# Designing a minibinder for an Archaeoglobus 5'-deoxynucleotidase

The target is a 5'-deoxynucleotidase from Archaeoglobus. Its binding site spans helices and loops, mixing hydrophobic side chains with lysines and arginines.

Target sequence: MCIIKPMDDVVKFIHEVGSLKLTPRSGWLKLGIRLPESVAEHSFRAAIIAFILALKSGESVEKACKAATAALFHDLHEARTMDLHKIARRYVSCDEEGAREEQLSWMESKPDFSDVEVYVSDADKLELAFQGVEYSQQVSYAIRFAENVELKTDAAKEIYRVLMERKNPVWWR

Starting 80-residue binder: GKLSDEEKLDTMRSVLEIFKRYAQVNPFISLDSIKQISKAYAYQALVFLESGEEDDELDEEEFEQFQRDNAAFFEEIFGQ

Backbone model:
Amino acid sequence: MCIIKPMDDVVKFIHEVGSLKLTPRSGWLKLGIRLPESVAEHSFRAAIIAFILALKSGESVEKACKAATAALFHDLHEARTMDLHKIARRYVSCDEEGAREEQLSWMESKPDFSDVEVYVSDADKLELAFQGVEYSQQVSYAIRFAENVELKTDAAKEIYRVLMERKNPVWWR
Amino acid sequence: GKLSDEEKLDTMRSVLEIFKRYAQVNPFISLDSIKQISKAYAYQALVFLESGEEDDELDEEEFEQFQRDNAAFFEEIFGQ
Repeated sequence: MCIIKPMDDVVKFIHEVGSLKLTPRSGWLKLGIRLPESVAEHSFRAAIIAFILALKSGESVEKACKAATAALFHDLHEARTMDLHKIARRYVSCDEEGAREEQLSWMESKPDFSDVEVYVSDADKLELAFQGVEYSQQVSYAIRFAENVELKTDAAKEIYRVLMERKNPVWWR
Repeated sequence: GKLSDEEKLDTMRSVLEIFKRYAQVNPFISLDSIKQISKAYAYQALVFLESGEEDDELDEEEFEQFQRDNAAFFEEIFGQ
């Protein structure tokens, strides 16, 4: 049996996804935070959060799995464009839609994540808020990344309320 | 708080090395652009650490002077 071209594209895509481990969440760099969260690390936690939000909102386990998958895919294009922020945009303009299209071209048909987008959006914002609380233990200013977060789902608002009441990343006690 | 010279260099090295590694796996953004981005983030990190304030705006004349003041260090990190 001979596997030609389609498998090459899949292998290349898997390597491209792996490069997100080296793609910094660039907003943290401005605060002098060492070893800042990567896009891969952000996407991992955002996927877990999206799963939780879907379940807490009364969705099926299958739809919660879909929300987690959607969150994993949400920032894959940043392997090509990086996590663009005001500073980076002075030096790079990019076609994010084109990057997404090329990156996923190995798929015959692309998944439609529109019905879980609200969970992905809220998960993305909650992940930032959790990271802001965590980094604020070292750089107090980072708490500002957790403030004034606008969330759509009731589940996300409740998680956020508890997060901001606690402001304490200690989970083992 | 005012950073020592060693602390400033360590901060800049941390940022520049992150982008240097990133450049090795991203063929879609030019090396020159990644270098400029890394220098800009290094500059902003130093400004924040000394002032305690985040500033999303980049003063072009101050940034240009920063680049001149640290040109030898940037050449060391990027290997010319």

All structures and binding effects here are predictions, and nothing has been measured. Each design makes replacements in the parent sequence, the best binder so far.

## Design 1

Problem: Binder loop residue F28 rests against target R80, and Q44 in binder helix 2 against target I87. What do F28Y and Q44A do?

Solution: The pair is expected to help, and both enter the parent sequence. Y28 keeps the R80 contact and adds a hydrogen bond, while A44 only grazes target K30 and I87. Tyrosine plausibly suits arginine by offering both a ring and a hydroxyl, though either replacement could supply the gain.

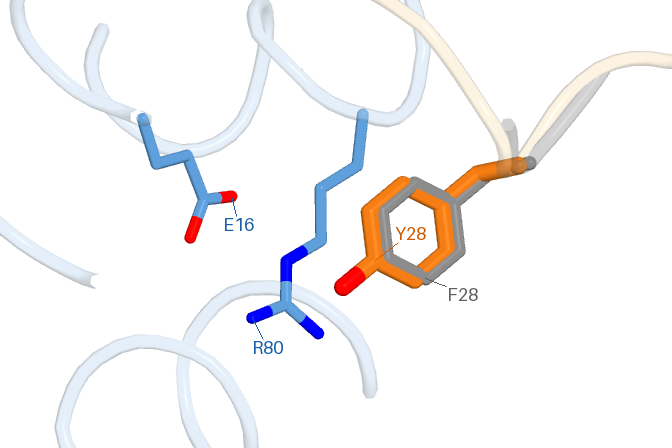
F28Y beside target E16 and R80, with the old side chain gray, the new one orange and target residues blue. Here and below, any dashes link polar atoms that lie close in one sampled model; only those that persist from model to model count as bonds in the text.

## Design 2

Problem: Q36 in binder helix 2 touches target Y91. Binder loop residue D56 forms a salt bridge with target K30 and touches K86. How do Q36K and D56E fare?

Solution: The design ranks about the same, so the parent sequence stays. K36 still meets Y91, and E56 bridges to K86 instead of K30, probably an even trade.

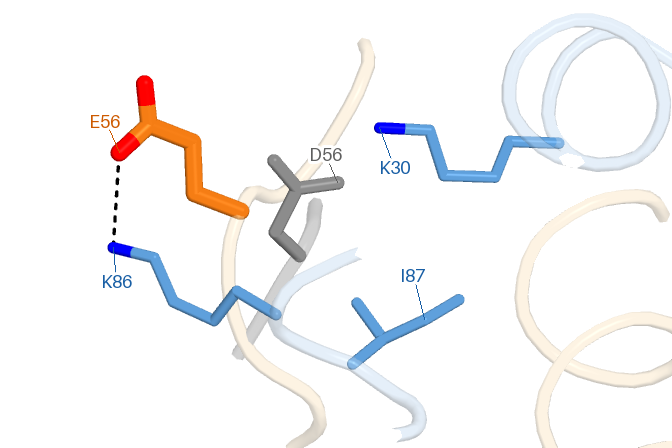
D56E with target K30, K86 and I87.

## Design 3

Problem: Binder loop residue N26 hydrogen-bonds to the backbone of target A79 and R80, while binder Y28 also engages R80. What follows from N26V and Y28W?

Solution: This is expected to be a far weaker binder and is dropped. V26 makes no lasting contact, and W28 leaves R80 for target S19 and the A79 backbone. Valine's side chain cannot hydrogen-bond, a likely cost, but the larger ring and rearranged contacts along binder helix 1 may also matter.

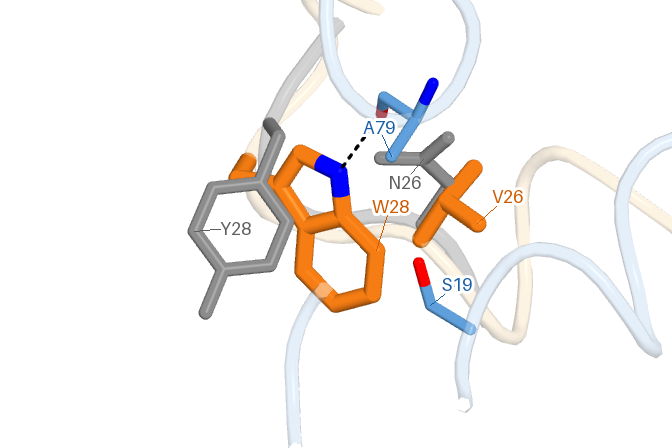
N26V and Y28W with target S19 and A79, the old binder overlaid on the new pose.

## Design 4

Problem: Binder A44 lightly touches target K30 and I87, and binder loop residue G52 brushes target Y141. What about A44G with G52M?

Solution: The design ranks far worse and is set aside. Both new residues make only faint contact, while binder F19, N26 and Y41 lose their links to target P24, R80 and I87, respectively. Glycine may loosen the helix, or methionine may restrict a loop that needs glycine's flexibility.

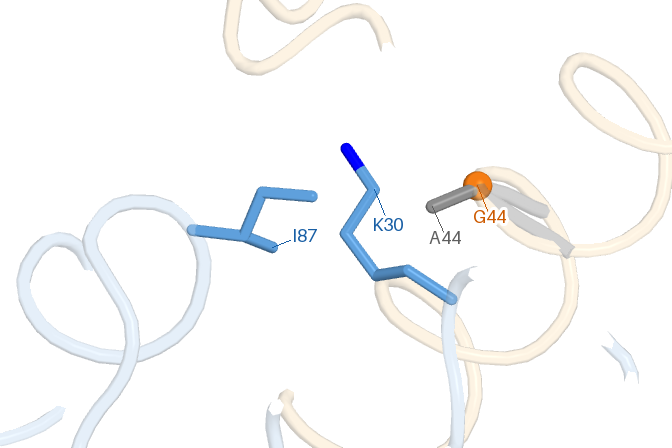
A44G with target K30 and I87.

## Design 5

Problem: S33 in binder helix 2 grazes target Y91, and E75 in binder helix 3 has no regular target partner. Do S33T and E75D matter?

Solution: The pair is computed to be neutral and is not kept. T33 sits more closely against Y91, and D75 remains unengaged. Binder I37 loses target A88 and V92, perhaps cancelling any gain.

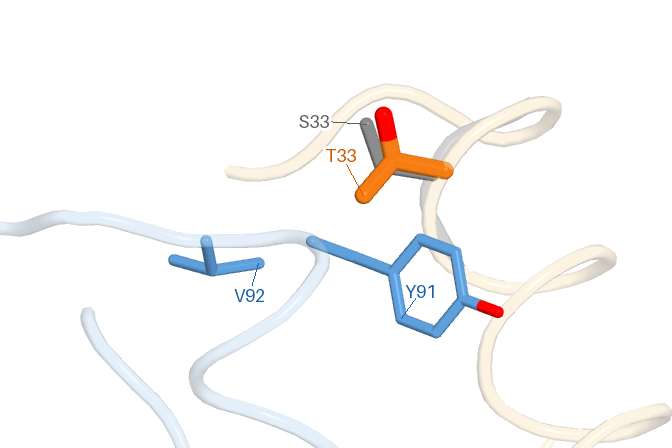
S33T with target Y91 and V92.

## Design 6

Problem: In binder helix 1, I18 touches target P24 and P36. Binder Y22 contacts target T23 and M82 and hydrogen-bonds to the backbone of E78 and M82. What do I18F and Y22D bring?

Solution: They are expected to hurt greatly and are discarded. F18 adds target L35, but D22 loses the hydrogen bonds and scarcely reaches T23 and M82. A charge beside hydrophobic M82 may be costly, or phenylalanine may crowd the prolines.

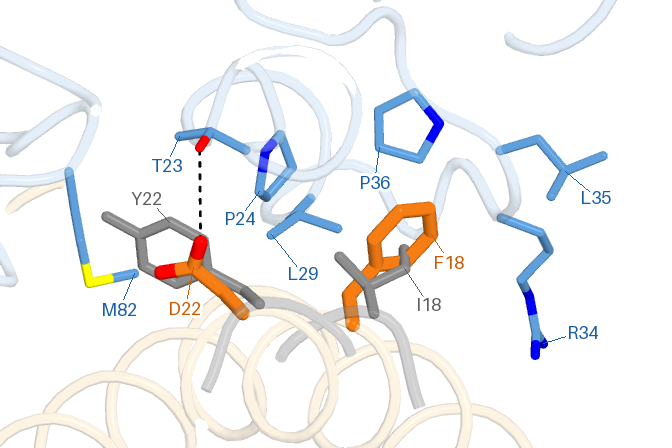
I18F and Y22D with target T23, P24, L35, P36 and M82.

## Design 7

Problem: Binder I18 lies against target P24 and P36. Binder loop residue E54 forms a salt bridge with target K30 and a hydrogen bond with Y141. How do I18M and E54A compare?

Solution: The ranking hardly moves, and the parent sequence stands. M18 keeps both prolines and adds target L29, while A54 still touches Y141. The glutamate's polar bonds seem dispensable, unless methionine compensates.

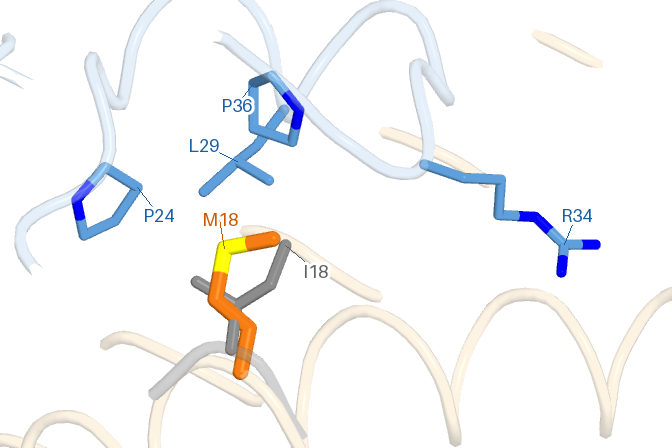
I18M with target P24, L29, R34 and P36.

## Design 8

Problem: With binder I18 on the two target prolines and binder Q36 on target Y91, what is the effect of I18N and Q36K?

Solution: The design underperforms by a wide margin in silico and is dropped. N18 leaves the prolines for target L29 and a hydrogen bond to the R34 backbone, while K36 keeps Y91. Since Q36K is tolerated in design 2, lost hydrophobic cover of the prolines is the likelier cause.

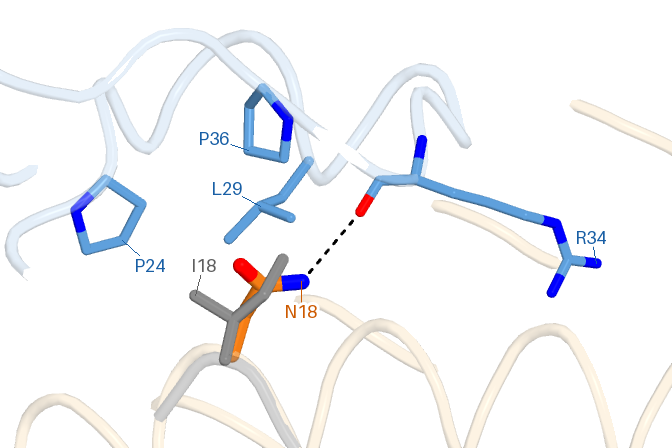
I18N with target P24, L29, R34 and P36.

## Design 9

Problem: A45 in binder helix 2 just reaches target L29, K30 and G32. What does A45L do?

Solution: It is computed to be unfavorable, so alanine stays. L45 presses against target K30, L31 and G32, but binder F19 loses target P24, and binder E54 its hydrogen bond to target Y141. The extra bulk may nudge the interface out of place.

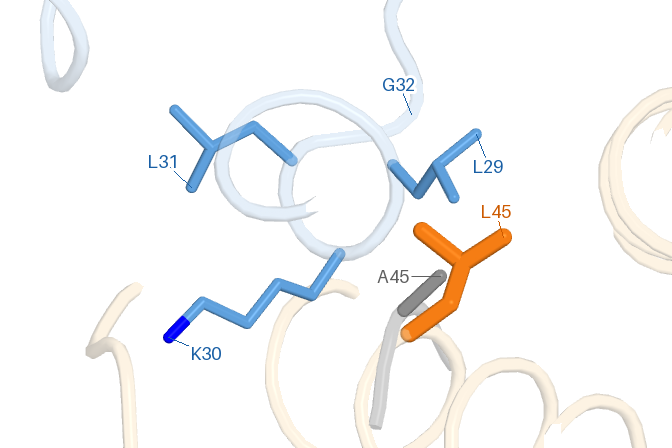
A45L with target L29, K30, L31 and G32.

## Design 10

Problem: T11 in binder helix 1 hydrogen-bonds to target R34, and binder E54 has polar bonds to target K30 and Y141. Where do T11Q and E54L lead?

Solution: The result is expected to be a stronger binder and becomes the parent sequence. Q11 keeps the hydrogen bond and also lies against target G32 and R34. L54 touches K30 and Y141 without polar bonds. Glutamine's reach may help, as may leucine's fit against a ring and lysine's carbon chain; their shares are unknown.

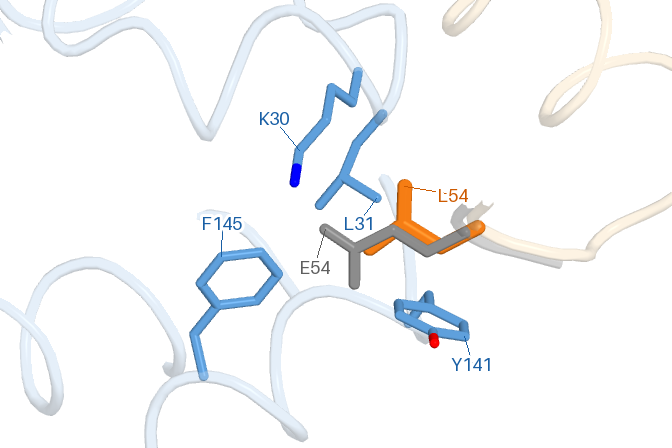
E54L with target K30, L31, Y141 and F145.

## Design 11

Problem: F19 in binder helix 1 contacts target P24, L29 and M82. Y41 in binder helix 2 hydrogen-bonds to target S26 and touches L29, K30 and I87. What comes of F19W and Y41F?

Solution: The design ranks level with the parent sequence, which stays. W19 holds the same partners, while F41 loses the hydrogen bond but keeps its packing and adds target H85. Aromatic bulk may be the main need at both positions.

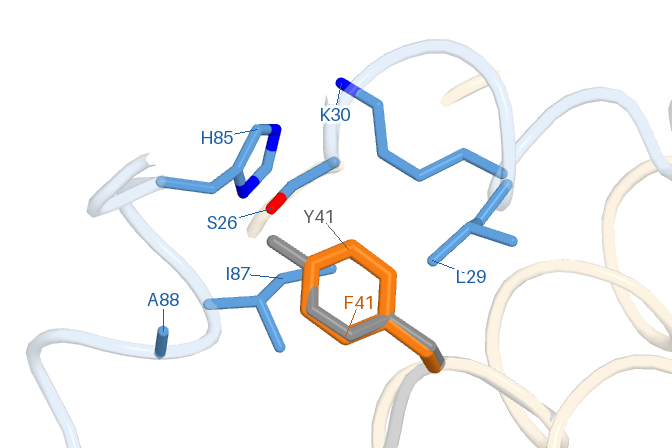
Y41F with target S26, L29, K30, H85, I87 and A88.

## Design 12

Problem: Binder Y22 leans on target T23 and M82 and hydrogen-bonds to the M82 backbone. How does Y22A fare?

Solution: It outperforms the parent sequence in silico and is carried forward. A22 only skims target L22, P24 and M82. Binder N26, I29 and S33 gain contacts with target R80, V92 and Y91, respectively, though binder I37 and A40 lose some. A small side chain may let the binder settle differently. Losing the ring is therefore unlikely to explain design 6 by itself.

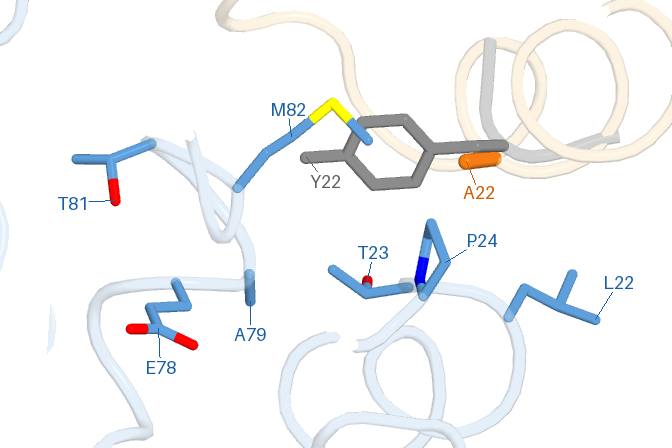
Y22A with target L22, T23, P24 and M82.

## Design 13

Problem: R21 in binder helix 1 brushes target L22, as binder loop residue D55 does target I87. What changes with R21L and D55N?

Solution: Predicted binding is about the same, and neither is kept. Both new residues remain at the fringe, which probably explains why their charges matter little.

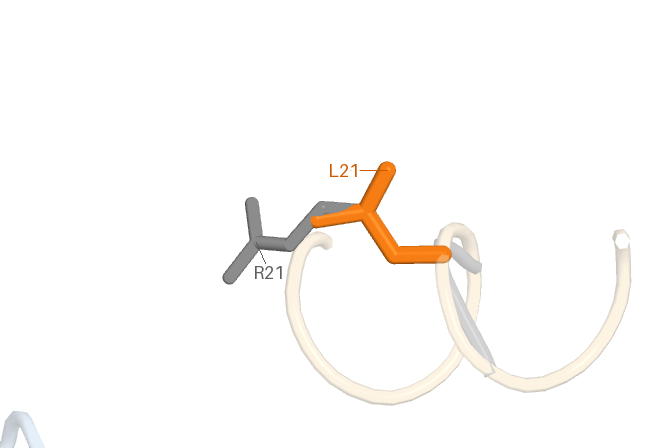
R21L, with no target residue near enough to draw.

## Design 14

Problem: Binder Y28 hydrogen-bonds to target R80, and binder S33 to the backbone of target Y91. What do Y28K and S33T do?

Solution: The design ranks worse, leaving the parent sequence unchanged. K28 forms a salt bridge with target E102 but sits near positive R80. T33 loses the hydrogen bond and only grazes target Y91 and V92. Repulsion is a plausible cause, though threonine may cost more here than in design 5, where serine has no such bond to lose.

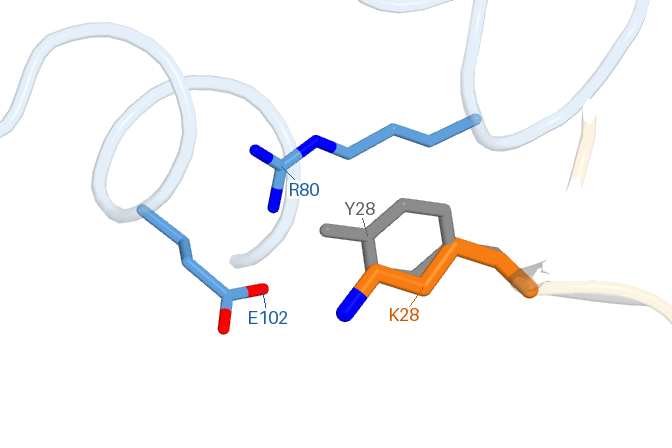
Y28K with target R80 and E102.

## Design 15

Problem: Binder F19 sits among target P24, L29 and M82. What is the effect of F19L?

Solution: It is expected to hurt, so phenylalanine stays. L19 retains P24 and L29 but loses M82. Leucine seems too small to span a patch that both phenylalanine and tryptophan cover.

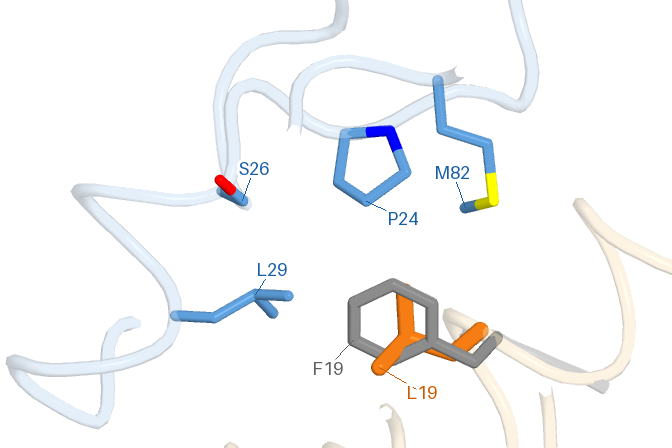
F19L with target P24, S26, L29 and M82.

## The final binder

Design 12 is best overall. It carries T11Q, Y22A, F28Y, Q44A and E54L and ranks far better than the start, with a confidently predicted interface.

Final sequence: GKLSDEEKLDQMRSVLEIFKRAAQVNPYISLDSIKQISKAYAYAALVFLESGELDDELDEEEFEQFQRDNAAFFEEIFGQ

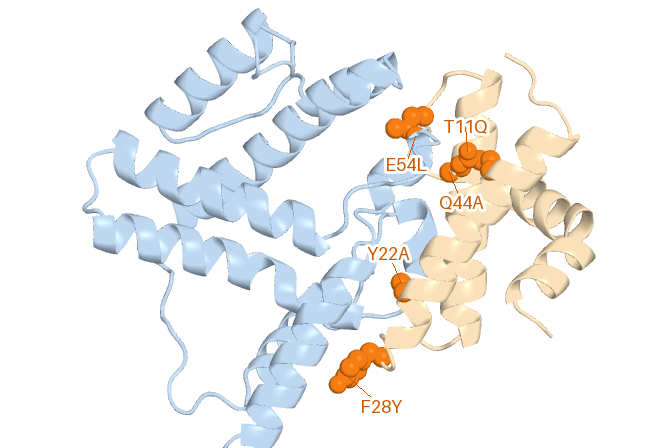
The final complex, target pale blue and binder pale orange, with side chains that differ from the start as orange spheres.

## What this target wants

The predictions favor a hydrophobic center: a nonpolar binder residue 18 on target P24 and P36, an aromatic 19 spanning target P24, L29 and M82, and an aromatic 41 near target S26 and I87. Binder I29 and I37, never varied, cover the surface around target V92.

Around that center, the favored binder has N26 bonding to the backbone of target A79 and R80, Y28 against target R80, Q11 against target R34, and L54 among target K30, L31, Y141 and F145. The evidence for these comes from paired replacements.

The predictions also favor alanine over tyrosine at binder position 22 and over leucine at 45, and they disfavor leucine at 19. Paired replacements suggest avoiding asparagine at 18, aspartate at 22 and lysine at 28, as well as N26V with Y28W and A44G with G52M.